# Nanobody variants against ribonuclease P protein component 2

The target is ribonuclease P protein component 2 from the TACK group.

Target sequence: MVKLRKNRYLVFRVIRKSGRLISFSDVLNAIFSSFISLFGEVGSSKISFSLMKYCPELGIGILRCDHLSVIKVRAALALIRRIAGDDVIFSVVKISGTFKKAEKILNNLSKQLITGV

Starting nanobody, numbered sequentially along the chain: QVQLQESGGGLVQAGESLRLSCAASGGTSSIKSMGWFRQAPGKEREFVASILWSGGATIAMDFVKGRFTISRDNSKNTLYLQMNSLKPEDTAVYYCAAKRDQSPSISRSHYDYWGQGTQVTVSS

Co-folded model of the target and the binder:
Amino acid sequence: MVKLRKNRYLVFRVIRKSGRLISFSDVLNAIFSSFISLFGEVGSSKISFSLMKYCPELGIGILRCDHLSVIKVRAALALIRRIAGDDVIFSVVKISGTFKKAEKILNNLSKQLITGV
Amino acid sequence: QVQLQESGGGLVQAGESLRLSCAASGGTSSIKSMGWFRQAPGKEREFVASILWSGGATIAMDFVKGRFTISRDNSKNTLYLQMNSLKPEDTAVYYCAAKRDQSPSISRSHYDYWGQGTQVTVSS
Repeated sequence: MVKLRKNRYLVFRVIRKSGRLISFSDVLNAIFSSFISLFGEVGSSKISFSLMKYCPELGIGILRCDHLSVIKVRAALALIRRIAGDDVIFSVVKISGTFKKAEKILNNLSKQLITGV
Repeated sequence: QVQLQESGGGLVQAGESLRLSCAASGGTSSIKSMGWFRQAPGKEREFVASILWSGGATIAMDFVKGRFTISRDNSKNTLYLQMNSLKPEDTAVYYCAAKRDQSPSISRSHYDYWGQGTQVTVSS
């Protein structure tokens, strides 16, 4: 019995208390560690995700996963409270079914953060 | 077709070092990340470490952090695993694996291409 798997794109923001830059690698490792902590190695092996884009300067990015994993991925992201020694809040801003929509949302978010409005 | 060939395995004593290599050939432009797995006798194949091919970002399991370092040479399409301070429990067949997307995964079922493996034996 094979179920159709569809991609979901989570546009996220990492809000950093210190304002210190958090690298692509640090975000990736934090997400990975949260999966292991929450689901163990066996449970985590069933989740595939990709950090498609990440802007360290603004703390925003796009994470891809399959639609069946969205609830687990959101839970793992919400539990991330520290990255590289800094306190953070990991916020999922929007979820879309296509990368193009996610990119549009990310670009709009980027403009809002740069202009300060 | 992507082909992966491991080398550098062998017999060493506890505390020694080895460097594994994995040469990728055939259609390598489709590779977005690569990693190492290992399989000890009677155990399941387990994830060791991976690296994103274009950014160089790495993930490694806690049991090897500080002892093993994953790296790559994109000009040679070669993946490396530097293994220091080897222990008898590191004895396993080590496999190189590659994915067509940048999603990091510890699940072997998510990797598209595999090498034949190279034996690492660490004696006490």

All structures here are predictions, and each verdict on binding is calculated from them, not measured.

## The CDR2 and CDR3 loops

The first candidate combines Ala57Ile in the nanobody's CDR2 with Pro104Gly in its CDR3, and it ranks worse than the start. The model cannot place either design reliably on the target, so there are no contacts to explain the difference. The starting sequence remains the current lead.

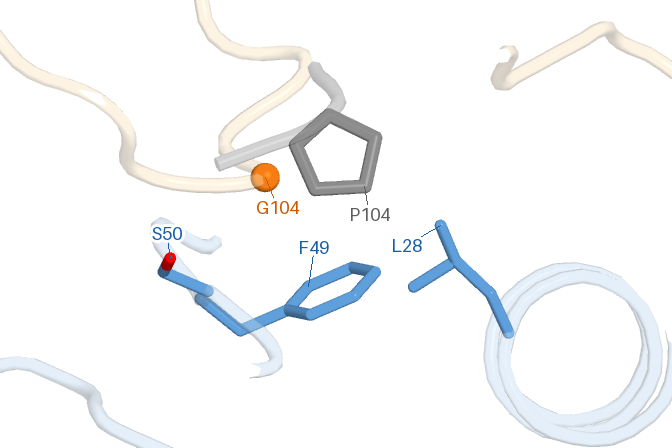
Pro104Gly, with the old side chain in gray, the new residue in orange, and target Leu28, Phe49 and Ser50 in blue. These views use one predicted model apiece and draw its polar contacts as dashes; only those that persist from model to model count as bonds in the text.

Ser103Phe and Ile106Met, made together in CDR3, are also disfavored by the calculation. The nanobody still has no dependable position on the target, and the effects of the two swaps cannot be separated. Neither is kept.

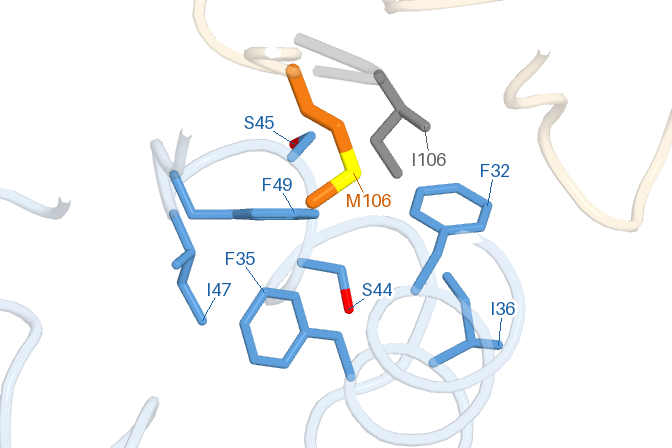
Ile106Met, shown with target residues including Phe32, Ile36, Ser44 and Ser45.

With Gln102Thr and Pro104Tyr, both in CDR3, computed binding goes up sharply. The complex now has a well-defined arrangement, in which binder Tyr104 rests against target Leu28 and Phe49 and forms a backbone-to-backbone hydrogen bond with that phenylalanine. Binder Thr102 only grazes target Ser50.

Replacing proline frees a backbone NH, and tyrosine adds a ring suited to a hydrophobic patch. The NH alone may not be enough, since the earlier glycine also had one, although it came with another swap. The contacts point toward position 104, but this pair does not isolate it. Both swaps go into the current lead.

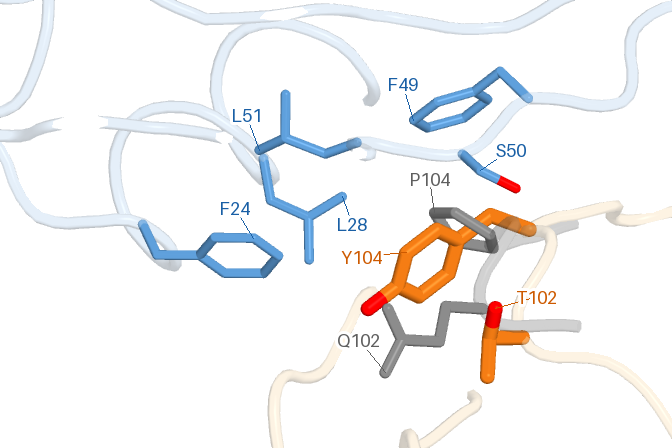
Pro104Tyr and Gln102Thr with target Phe24, Leu28, Phe49, Ser50 and Leu51.

## Around target Phe32 and Ser45

Ile59Ser, in CDR2, ranks far worse than the current lead. Binder Ile59 lies against Leu28 and Phe32 on a target helix, and with serine the model no longer settles on a binding mode. A small polar side chain probably cannot cover those nonpolar residues as isoleucine does.

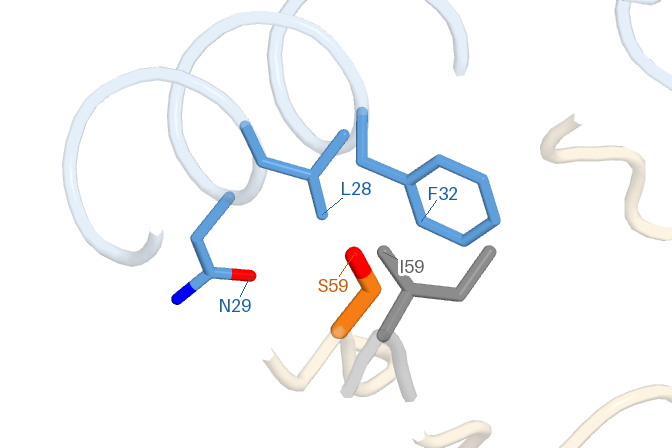
Ile59Ser beside target Leu28, Asn29 and Phe32.

Back in CDR3, Ser105Leu is strongly disfavored by the calculation. Binder Ser105 makes only light contact with target Ser45, Ile47 and Ser48, yet the leucine candidate cannot be placed with confidence. Light contact need not mean spare room, and the larger side chain may simply not fit.

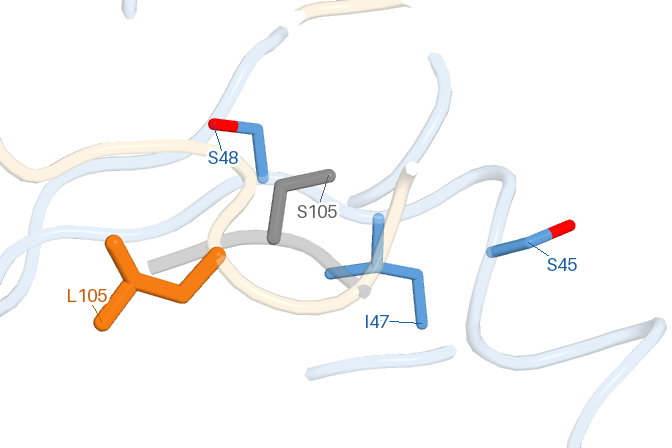
Ser105Leu laid onto the earlier design's pose, with target Ser45, Ile47 and Ser48.

Ser105Phe makes the nanobody much less likely to bind, by the model. The serine's glancing contacts again give way to an uncertain placement. Taken together, the two swaps suggest that this position needs something small or polar, though they cannot tell us which property matters. Ser105 stays.

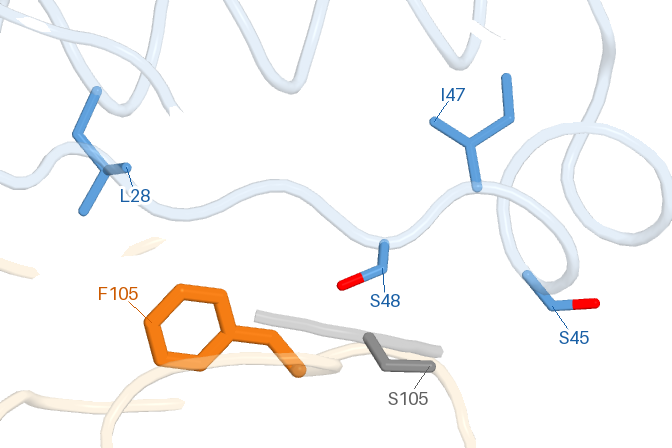
Ser105Phe with target Leu28, Ser45, Ile47 and Ser48.

One residue along, Ile106Leu sends computed binding down steeply. Binder Ile106 nestles against target Phe32, Glu41, Ser44 and Ser45, whereas leucine keeps only Phe32 and Ser45. The two side chains are isomers, with isoleucine branching closer to the backbone, so this site appears to select for shape as well as hydrophobicity. The current lead keeps Ile106.

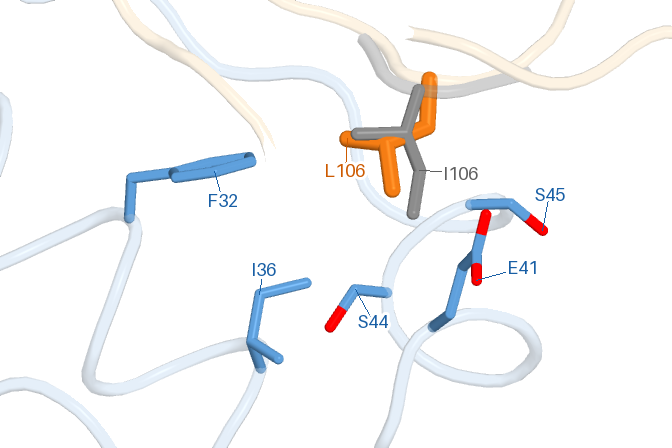
Ile106Leu among target Phe32, Ile36, Glu41, Ser44 and Ser45.

The candidate carrying Ile59Arg in CDR2 and His110Asp in CDR3 ranks much worse. In the current lead, Ile59 covers target Leu28 and Phe32 while His110 brushes target Ser48; after the swaps, no reliable complex emerges. A charge on the hydrophobic patch is a plausible cause, consistent with Ile59Ser, but the aspartate could contribute too. Both are dropped.

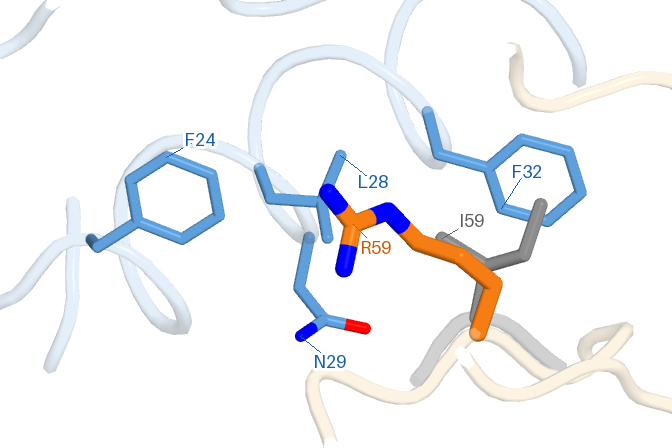
Ile59Arg superimposed on the earlier design's pose, with target Phe24, Leu28, Asn29 and Phe32.

## Around target Leu28 and Phe49

Ala57Ser leaves computed binding about the same. Either side chain at this CDR2 position sits against target Phe24, so the added hydroxyl seems to matter little. A hydrogen bond from the backbone of binder Thr58 to target Asn29 disappears without evident cost. Ala57 is retained.

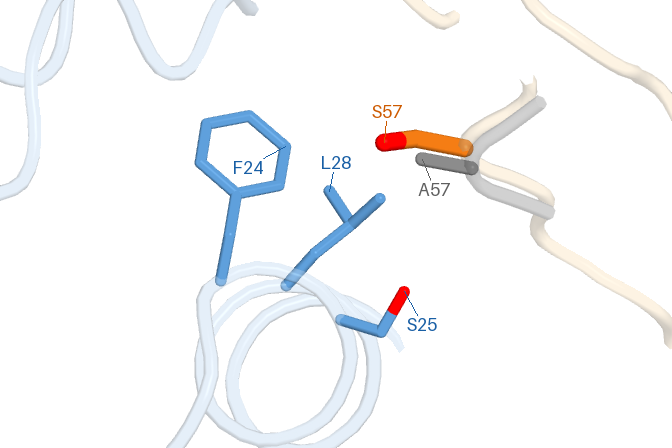
Ala57Ser near target Phe24, Ser25 and Leu28.

Tyr104Phe is favored by the calculation and becomes part of the current lead. Like tyrosine, phenylalanine contacts target Leu28 and Phe49 and makes the main-chain hydrogen bond to Phe49. The bond from binder Thr58 to target Asn29 is lost here too, so the contacts do not explain the gain. One possibility is that these nonpolar surroundings suit a ring without a hydroxyl, which is costly to remove from water unless it finds a partner.

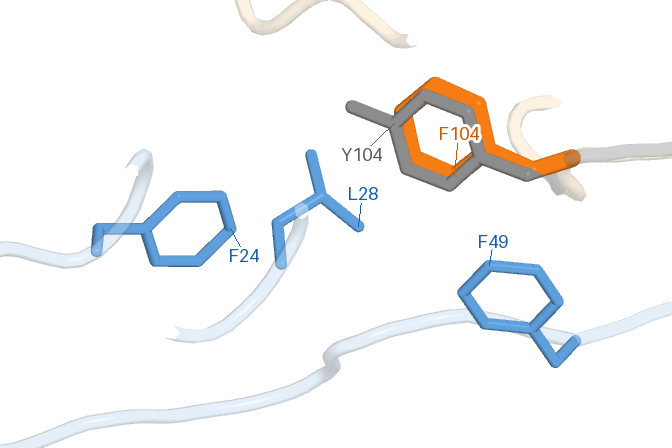
Tyr104Phe with target Phe24, Leu28 and Phe49.

Ser103Phe, now made on its own, ranks about level with the current lead. Binder Ser103 hydrogen-bonds to target Ser48, and phenylalanine trades that bond for packing against target Ser48, Phe49 and Arg64. Hydrogen bonds also appear from binder Thr102 to target Arg64 and from binder His110 to target Ser48. The gains may merely offset what the serine provides, and the swap is not carried forward.

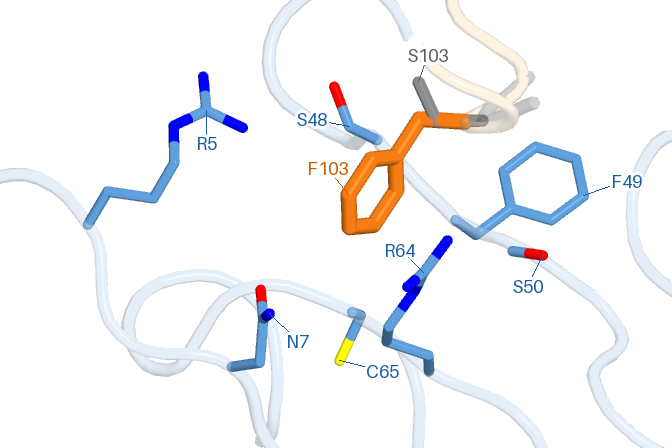
Ser103Phe with target residues including Ser48, Phe49 and Arg64.

In CDR2, Ile59Tyr leaves the nanobody far less likely to bind, by the model. Tyrosine keeps the contacts with target Leu28 and Phe32 and adds Asn29, while binder Leu52 gains contact with target Phe24. However, Met61 in the nanobody framework loses its packing against target Phe32 and Ile36. The larger ring may shift how the nanobody sits on the helix, which is a good reason to check a swap's neighbors. Ile59 stays.

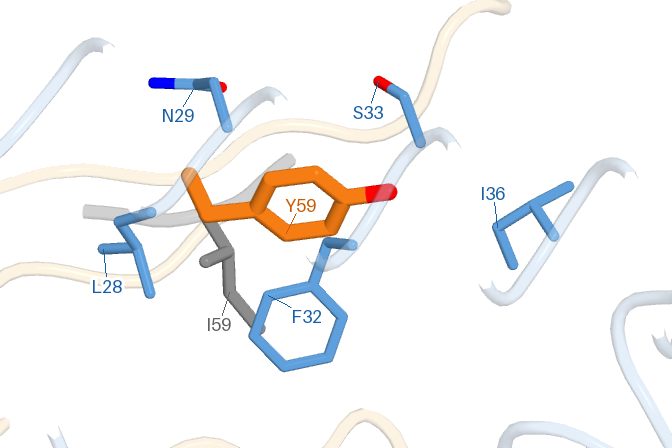
Ile59Tyr alongside target Leu28, Asn29, Phe32, Ser33 and Ile36.

## CDR3 and the target's strands

Ser103Trp ranks better and joins the current lead. In place of serine's hydrogen bond to target Ser48, tryptophan lies against Ser48, Phe49 and Arg64, as phenylalanine does, and also reaches target Arg5, Asn7 and Cys65. Elsewhere, binder Ile59 gains contact with target Phe49, and the backbone of binder Thr102 hydrogen-bonds to target Ser50.

Since phenylalanine makes little difference in the same background, an aromatic ring alone seems insufficient. The larger indole probably helps by spanning more of the surface where the target's loops meet its strands.

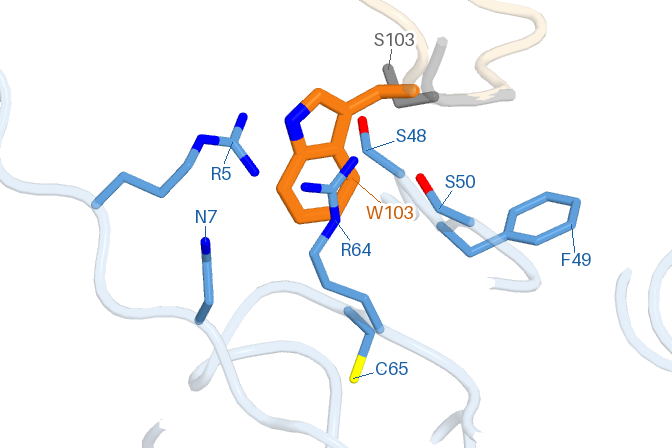
Ser103Trp with target Arg5, Asn7, Ser48, Phe49, Ser50, Arg64 and Cys65.

## CDR2 along the target helix

With Thr58Ile, computed binding goes down. Both side chains only skim target Leu28 and Asn29, so the local contacts offer no explanation. Neighboring binder Ile59 does lose its contact with target Phe49, which suggests an indirect effect on the position of the loop. Thr58 is kept.

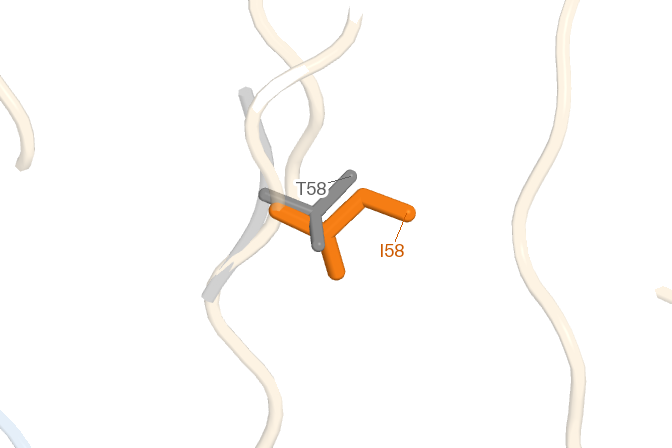
Thr58Ile, with no target residue close enough to be drawn.

Ala57Gly together with Ile59Leu is disfavored by the calculation. Binder Ala57 is only in light contact with target Phe24 and Leu28 in the current lead, and glycine is similarly peripheral while also grazing Ser25. Binder Leu59 keeps target Phe32 and picks up Asn29, but gives up Leu28 and Phe49.

Other contacts change as well. The backbones of binder Gly56 and Thr58 hydrogen-bond to target Ser25, and binder Leu52 meets target Phe24, while binder Met61 and Ser107 lose target Ile36 and Ser45, respectively. The nanobody may be tilting toward one end of the helix at the expense of the other. Neither swap can be blamed alone, and neither is kept.

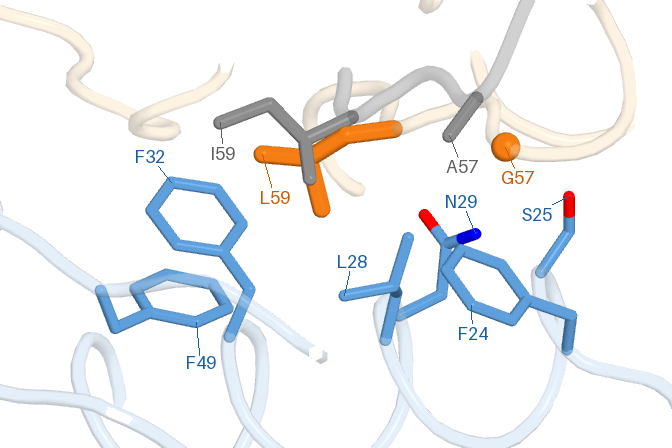
Ile59Leu and Ala57Gly with target Phe24, Ser25, Leu28, Asn29, Phe32 and Phe49.

Ala57Phe ranks about the same as the current lead. The ring makes firmer contact with target Phe24 than alanine does, but the light contact with target Leu28 is gone. Along with the serine result, this suggests a tolerant position at the edge of the interface. The current lead is unchanged.

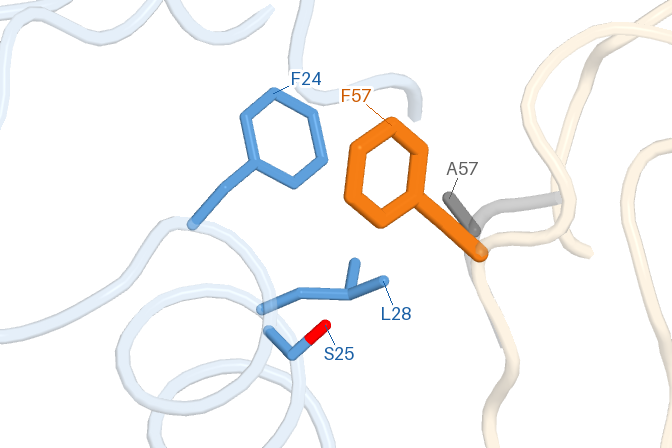
Ala57Phe near target Phe24, Ser25 and Leu28.

## The whole interface

The best design overall carries Gln102Thr, Ser103Trp and Pro104Phe. It ranks far better than the start, and its interface is predicted with confidence.

Final sequence: QVQLQESGGGLVQAGESLRLSCAASGGTSSIKSMGWFRQAPGKEREFVASILWSGGATIAMDFVKGRFTISRDNSKNTLYLQMNSLKPEDTAVYYCAAKRDTWFSISRSHYDYWGQGTQVTVSS

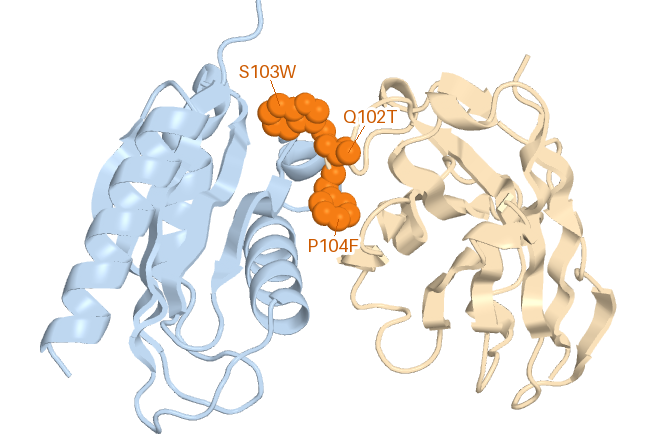
The final complex, with the target in pale blue, the nanobody in pale orange, and side chains that differ from the start as orange spheres.

The predictions favor a binder that covers target Leu28, Phe32 and Phe49 with closely fitting hydrophobic side chains. In CDR3, that means phenylalanine at 104, with its backbone hydrogen bond to target Phe49, and isoleucine at 106 against target Phe32 and the helical stretch from Glu41 to Ser45. Tryptophan at 103 extends the interface onto the target's strands, while binder Thr102 adds a backbone hydrogen bond, though its own contribution is never isolated.

In CDR2, the predictions favor isoleucine at 59, supported on target Phe32 by framework Phe47 and Met61. Binder position 57 accepts alanine, serine or phenylalanine about equally. Framework Glu46 sits near the like charge of target Glu41, a possible repulsion that no candidate tests.

By the model, the things to avoid are bulky hydrophobic residues at binder position 105, polar or oversized ones at 59, and isoleucine at 58. Even leucine at 106 is strongly disfavored, so this target appears to want the matching shape at its hydrophobic sites as much as the matching chemistry.